Mutating a nanobody against a Phenylobacterium bacteriocin-protection protein

The starting design is a nanobody with this sequence: QVQLQESGGGLVQPGGSLRLSCAASGDISSFEEMGWYRQSPGKQRELVATIFFPGITFHVYSVKGRFTISRENAKNAWYLQMNSLKPEDTGVYYCHAIDFDLKKSWGQGTQVTVSS

Its target is a bacteriocin-protection protein from Phenylobacterium sp., possibly a single domain of it: MPRDELPLLTFADADSLRRWLEEQGETSPGAWLRFAKEGAPEPTVSKSDAIDCALAYGWVDGQLGGLDAHYFKTRFSPRRPKSAWSQINCQKVEQLEQAGRLHPRGRAQVDQAKADGRWAAAYAGQSKAAPDADLEAALDAEPAARALFDALDSANRYAILYRAHQARTPEKRAAKIAELVDMLSRGDTIHPRRAKRSS

A model of the two together, with the target as the first chain:
């Protein structure tokens, strides 16, 4: 299904989103969720709380999109059975479990990922989970940055993805991505890179 | 300029435990990340674990489940609880911090030796 055909939904708070996921999450192919920016006239659930709710029910966030001066949207969908796990999502799910907020549907996704090696691969830096489309495009536009990013160890890869993930709006995210890609194009990394074993 | 000081290193048998502490001379709210590196004999420094400003943690795969990073904001300190220690964990452990401008600070190191 084309992603532009998914419904655009708005939730006032985390509880309303949780109820929707409980009732519709096993049958819906996905939805765009609308989020308020600072100063928007009508509040919404935060993107951060929405991501936590989604992970708790075996859903994931995806493509970020603009709407207007007050709102933006993010695509959410059920996790596909063999999709790779990011380290960020593994960490968030562990925090949800410790807080008693992991729904059985989310736990089933985690158990499958542990059973088939995807969970361990995420922490070992061997995951095939792709960065979001905007980061991918920015890396592709700078060949030196692309080359270094593809060669990063897991700690440096996580550090890049974490910082991009923390940006809450499309504008702040674009600025952070530009900063990180510029750093990589200069050959710099956040942590010292692990050298290959000397022989 | 914030100064970092490690403590808690020592000699331990395989399977044992140690707790490392890093004390900062200033307010750690200025850091985006706080963490621990180690340097094994003849090797380069490698990241072990880090804790981000909001409290999210990262542990490298080789220590996942055995080591736990934590912090105490009121004391301007962070810690590494090291359990189930193995001989390959031997090395000098450095605390480090990274501010929001990616400027790094380092401690002087504390020796951890896991005898075999």
């Amino acid at each position: 299904m084309p992603r532009d055909e998914l419904p655009l939904l708005t939730f006032a708070d985390a509880d309303s989103l949780r109820r929707w996921l409980e009732e519709q999450g096993e049958t819906s192919p996905g939805a765009w969720l609308r989020f308020a920016k600072e100063g928007a006239p009508e509040p919404t659930v935060s993107k951060s709380d929405a991501i936590d709710c989604a992970l708790a029910y075996g859903w994931v966030d995806g493509q970020l999109g603009g709407l207007d001066a007050h709102y933006f949207k993010t695509r959410f969908s059920p996790r596909r059975p063999k999709s790779a796990w990011s380290q960020i999502n593994c960490q968030k799910v562990e925090q949800l479990e410790q807080a008693g907020r992991l729904h059985p549907r989310g736990r089933a996704q985690v158990d499958q990922a542990k059973a088939d090696g995807r969970w361990a691969a995420a922490y070992a830096g061997q995951s095939k989970a792709a960065p979001d489309a905007d980061l991918e495009a920015a890396l592709d536009a700078e060949p030196a940055a692309r080359a270094l990013f593809d060669a990063l160890d897991s700690a440096n890869r996580y550090a890049i993805l974490y910082r991009a993930h923390q940006a809450r709006t499309p504008e702040k995210r674009a600025a952070k991505i530009a900063e990180l890609v510029d750093m990589l194009s200069r050959g710099d990394t956040i942590h010292p890179r692990r050298a290959k074993r000397s022989s | 300029q914030v100064q970092l000081q490690e403590s808690g290193g020592g000699l331990v048998q395989p399977g044992g435990s140690l707790r490392l502490s890093c004390a900062a001379s200033g307010d750690i709210s200025s850091f985006e990340e706080m963490g621990w590196y180690r340097q094994s004999p003849g090797k380069q420094r490698e990241l072990v674990a880090t804790i981000f400003f909001p409290g999210i943690t990262f542990h490298v795969y080789s220590v996942k489940g055995r080591f736990t990073i934590s912090r105490e904001n009121a004391k301007n300190a962070w810690y590494l609880q090291m359990n189930s220690l193995k001989p390959e964990d031997t090395g000098v452990y450095y605390c480090h911090a990274i501010d929001f401008d990616l400027k790094k600070s380092w401690g002087q190191g504390t020796q951890v030796t896991v005898s075999s």

All structures and outcomes here are model predictions, untested by experiment. Numbering runs sequentially along each chain, without an antibody scheme.

The nanobody sits across several target helices and a loop. In CDR1, E32 and E33 form salt bridges with target R163, which L102 of CDR3 also touches. In CDR2, F52 and F58 both rest against target Y158. Framework residues Y37 and L47 meet H191 in the target loop, and K64 pairs with target E94. Each step mutates the best design so far, the incumbent.

Step 1 is F52R+I56L. F52 lies against target Y158 and Y162, while I56 only grazes those tyrosines and target Q95. Computed binding goes down sharply, and the starting design stays. The variant cannot be placed reliably. Putting a charge against two aromatic rings may be the problem, but the mutations are not separated.

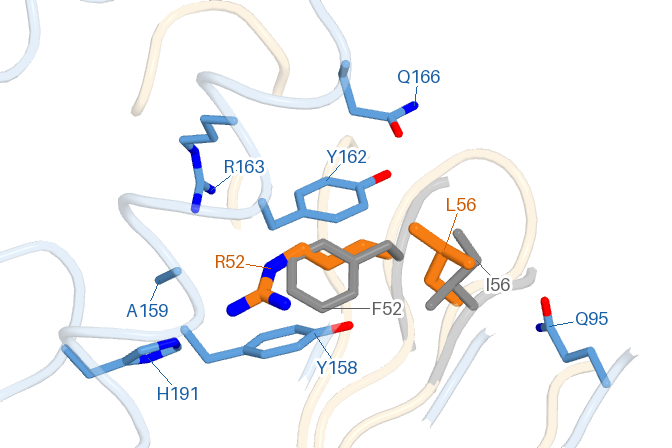
F52R+I56L overlaid on the earlier pose near target Y158 and Y162, with old side chains gray, new ones orange and target residues blue. Only one of the repeated predictions is pictured each time, with dashes for its possible hydrogen bonds; the text follows the consensus of the predictions, so the two can differ.

Step 2, P54D, replaces a CDR2 proline in faint contact with target Y162 and Q166. The modelled interaction gets stronger, making this the incumbent. D54 hydrogen-bonds to both residues, and binder I56 settles against target Y162. The carboxylate probably helps by supplying acceptors that proline's side chain lacks.

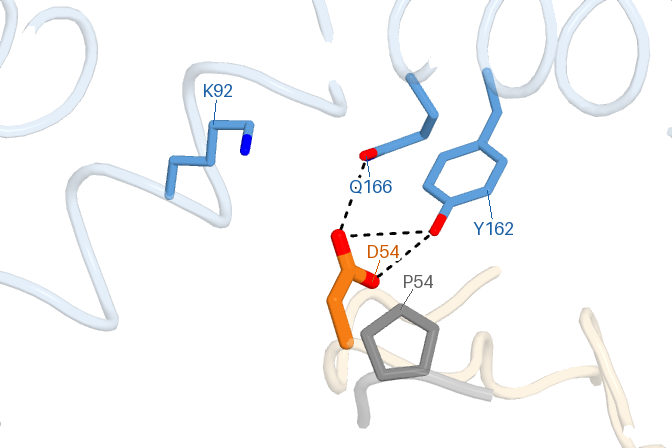
P54D with target K92, Y162 and Q166.

Step 3 is F53T+I56D, in CDR2. F53 brushes target Y162 and Q166, and I56 now rests on target Q91 and Y162. The pair is predicted to be damaging and is dropped. D56 hydrogen-bonds to target Y158, but the pose shifts, T57 loses its backbone bond to target Q91, and framework contacts with target Y123 and A124 disappear. One new polar bond apparently cannot repay these losses.

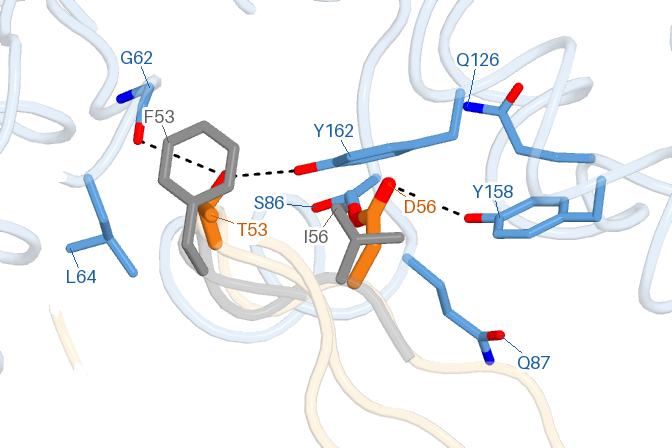
F53T+I56D near target Y158 and Y162, with the old binder overlaid on the new pose.

Step 4 tries I56Y+F58Y. I56 touches target Q91 and Y162, and F58 covers target Q87, A155 and Y158. Computed binding goes up, and both tyrosines are carried forward. Y56 hydrogen-bonds to target D52 and lies along target K92 and Q95, while Y58 contacts target Q91, A155 and Y158. Binder T57 switches its bonding from target Q91 to Q95, and K64 regains its salt bridge with target E94. The reach and polar tip of Y56 offer a plausible explanation, though Y58 may contribute.

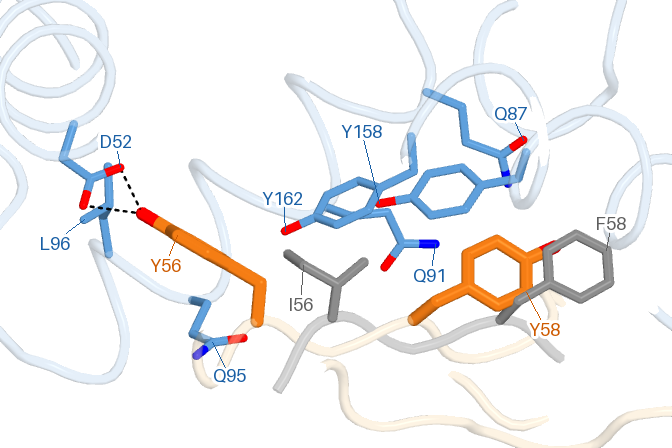
I56Y+F58Y with target D52, Q91, Q95 and Y158.

Step 5 combines E32F+E33D+F53Y+F100H. Both glutamates pair with target R163, F53 has no steady partner, and F100 in CDR3 skims target K176 and E179. The set is predicted to be advantageous and becomes the incumbent. F32 spreads over target Y162, R163 and Q166, while D33 keeps the salt bridge. Y53 meets target Q166, and H100 makes a backbone hydrogen bond with target K176. Elsewhere, D99 gains a backbone bond to target R163 and L102 reaches target M183, although D101 approaches the like charge of target E179. One acid may suffice for the arginine, freeing its neighbor to cover surface, but no single mutation can be credited.

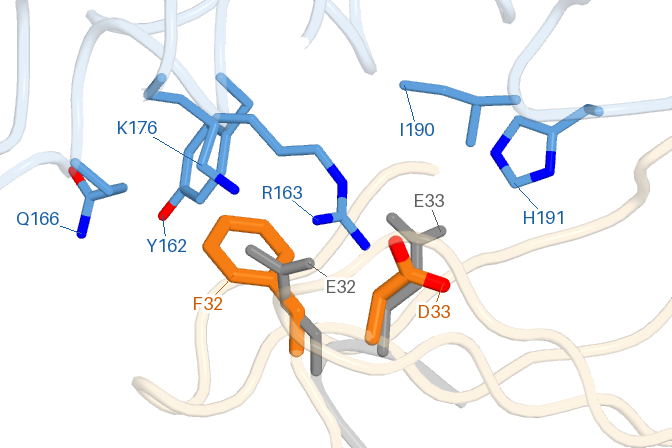
E32F+E33D with target Y162, R163 and Q166.

Step 6, F52I, changes the ring lying against target Y158 and Y162. The modelled interaction gets much weaker, so F52 stays. No dependable pose emerges. Since isoleucine is also hydrophobic, the target tyrosines seem to need the size or flat face of a ring.

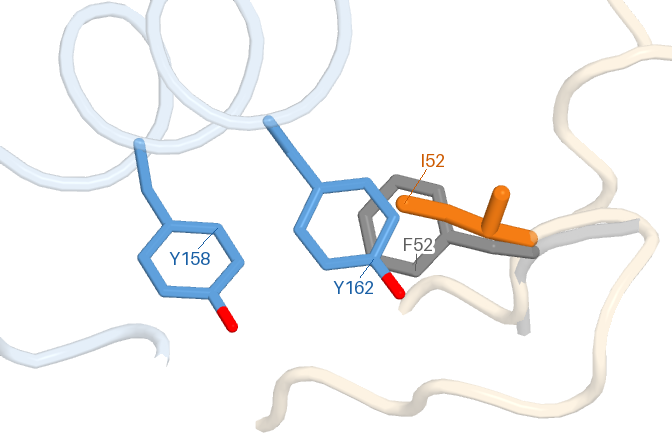
F52I overlaid on the earlier pose beside target Y158 and Y162.

Step 7 is Y53N+I98H. Y53 leans on target Q166, and I98 in CDR3 lightly touches target R163, I190 and H191. Computed binding falls steeply, and the incumbent stands. With the placement uncertain, contacts cannot show whether the lost ring or the new polar histidine is responsible.

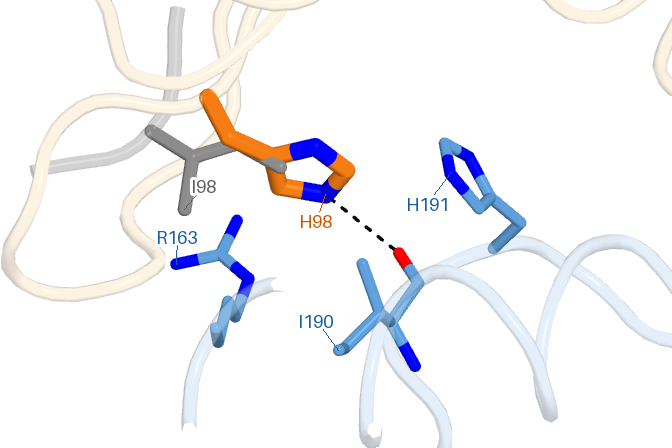
I98H with target R163, I190 and H191.

Step 8, Y56N, shortens the side chain that bonds to target D52 and lies along target K92 and Q95. The modelled interaction gets weaker, and Y56 is kept. In a shifted pose, N56 bonds to target Y158 and Y162. Other hydrogen bonds appear, but T57 loses target Q95 and K64 loses target E94. Asparagine is probably too short to preserve the earlier arrangement.

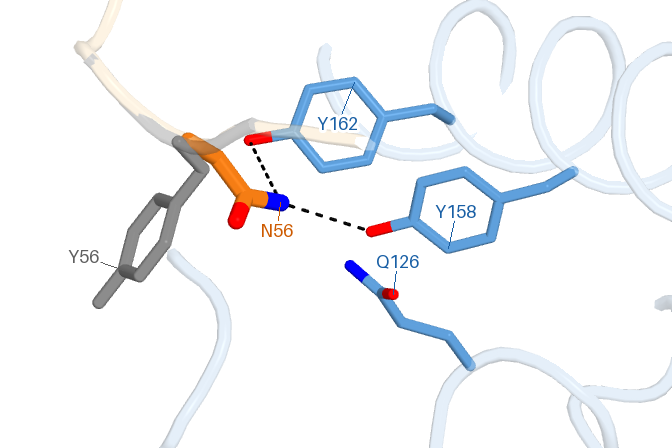
Y56N near target Q126, Y158 and Y162, with the old binder overlaid on the new pose.

Step 9, Y56F, removes only the hydroxyl that bonds to target D52. This is predicted to be severely damaging and is discarded. F56 still touches target K92 and Q95 but no longer target D52, and packing is lost between Y53 and target Q166 and between D54 and target Y162. The hydroxyl likely anchors CDR2. Asparagine may cost less because it can find substitute hydrogen bonds.

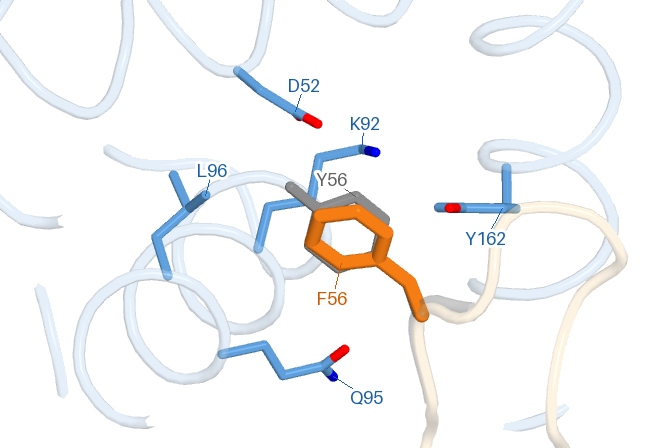
Y56F with target D52, K92 and Q95.

Step 10 combines F32H+F52I+Y56R+Y58F. F32 and F52 share target Y162, Y56 bonds to target D52, and Y58 rests on target A155 and Y158. Computed binding goes far down, and none is kept. The model settles on no trustworthy pose. F52I could account for this alone, so little is learned about the others.

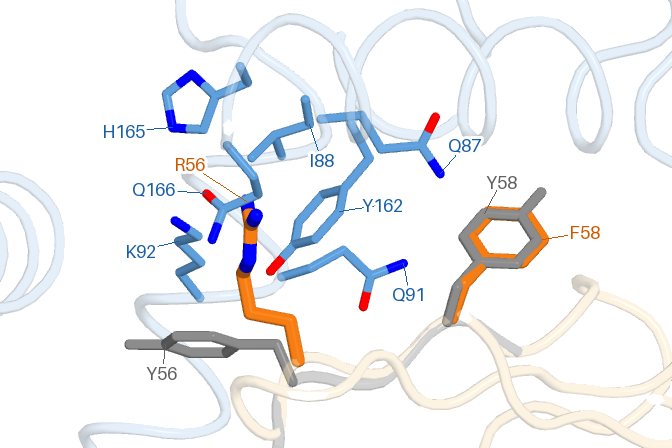
Y56R+Y58F overlaid on the earlier pose near target Q87, Q91, K92 and Y162.

Step 11, D54N, puts an amide in place of the carboxylate bonded to target Y162 and Q166. The modelled interaction becomes far weaker, leaving D54 in place. There is no reliable pose to inspect. A charged acceptor seems preferred, although the contacts do not explain why asparagine is so disruptive when the starting design accommodates proline.

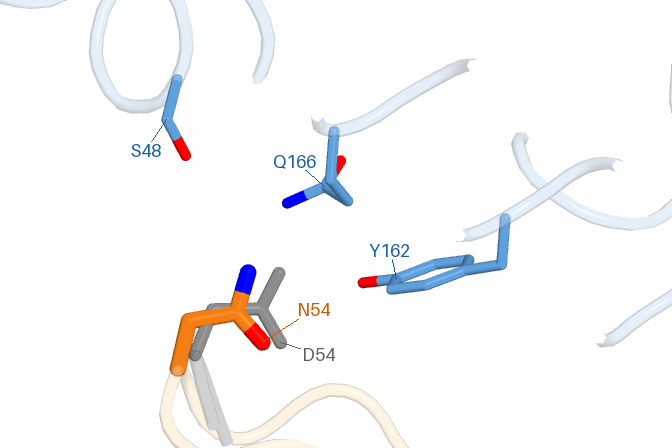
D54N overlaid on the earlier pose near target Y162 and Q166.

Step 12 is D33P+Y58I. D33 pairs with target R163, and Y58 sits against target A155 and Y158. The combination is predicted to be highly damaging and is set aside. Its binding geometry is unresolved. The missing salt bridge, proline's backbone constraint or the missing ring could each contribute.

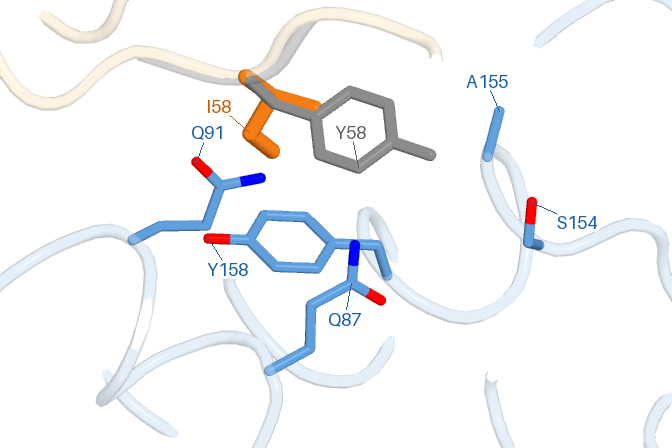
Y58I overlaid on the earlier pose near target A155 and Y158.

Step 13, Y58T, alters only that ring against target A155 and Y158. Computed binding drops a long way, so Y58 remains. T58 touches target S154 and A155 in a shifted pose. D33 gains target H191, but Y37 and L47 lose their packing against it, and F52 leaves target Y162. A large ring at position 58 probably keeps the wider interface aligned.

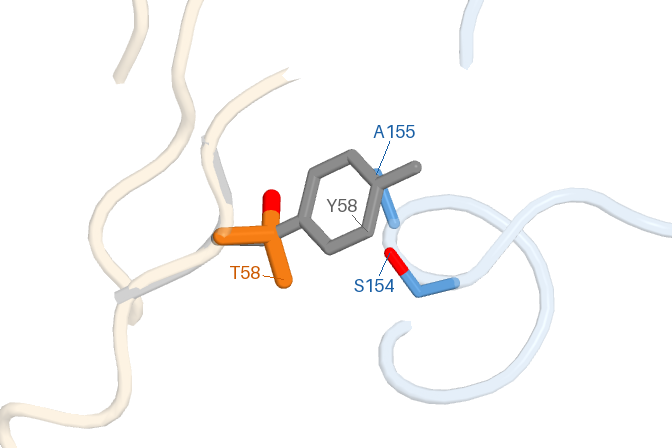
Y58T near target S154 and A155, with the old binder overlaid on the new pose.

Step 14 tries D33S+G55S+Y58F+D99S. D33 and D99 both engage target R163, G55 grazes target Q95, and Y58 contacts target A155 and Y158. The set is predicted to be tolerated, with about the same result as the incumbent, which stays. The pose, however, is different: S33 bonds to target Q95, F58 touches target A99, S99 brushes target I88, and S55 has no steady partner. The tie therefore says little about whether these mutations suit the incumbent's site.

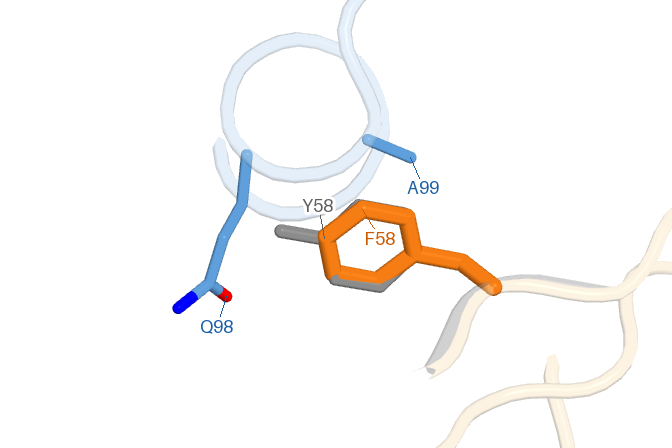
Y58F near target Q98 and A99, with the old binder overlaid on the new pose.

Step 15 is D54A+Y56W. D54 bonds to target Y162 and Q166, and Y56 to target D52. The modelled interaction weakens greatly, and the pair is rejected. No convincing placement is found. Losing both sets of hydrogen bonds is a likely cause, and tryptophan's bulk may add to it.

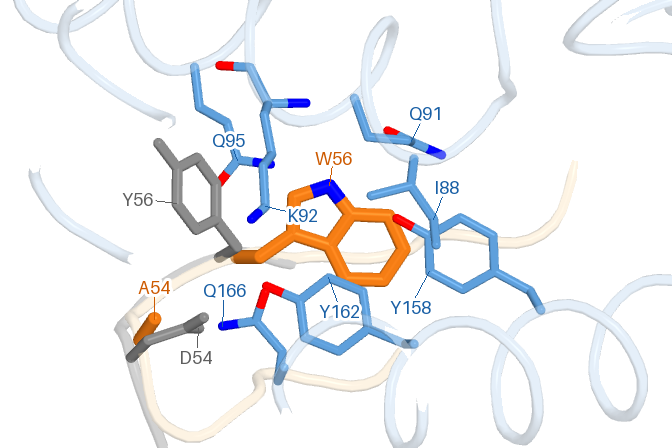
D54A+Y56W overlaid on the earlier pose near target K92, Q95, Y162 and Q166.

The best design is the incumbent from step 5, carrying E32F+E33D+F53Y+P54D+I56Y+F58Y+F100H. Its computed binding is far better than the start's, and its interface is predicted with confidence.

Final sequence: QVQLQESGGGLVQPGGSLRLSCAASGDISSFFDMGWYRQSPGKQRELVATIFYDGYTYHVYSVKGRFTISRENAKNAWYLQMNSLKPEDTGVYYCHAIDHDLKKSWGQGTQVTVSS

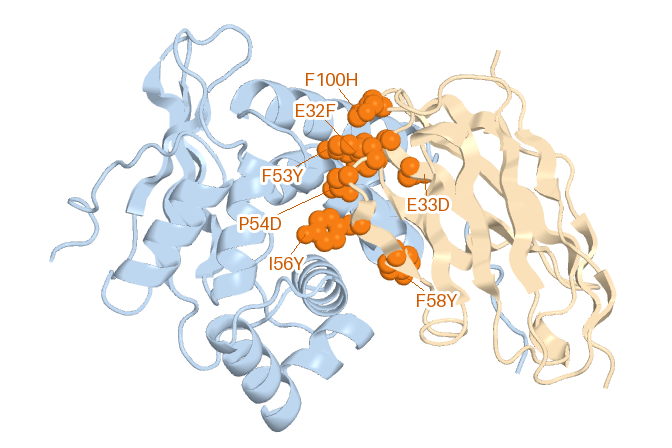
The final complex, with the target pale blue, the binder pale orange and side chains that differ from the start as orange spheres.

The predictions favor a binder whose CDR2 combines aromatic packing with well-placed hydrogen bonds. The best-supported choices are F52 against target Y158 and Y162, D54 bonded to target Y162 and Q166, Y56 with its hydroxyl at target D52, and a ring at 58 over target A155 and Y158. F32, D33, Y53 and H100 are favored as a group, adding packing around target Q166 while retaining a salt bridge to target R163. Binder Y37, L47, L102 and K104 hold the target loop around I190 and H191, though none is varied here. The predictions argue against replacing the rings at 52 or 58 with smaller branched side chains, neutralizing 54, and shortening 56 or removing its hydroxyl. At these positions, even a conservative swap can be predicted to cost heavily.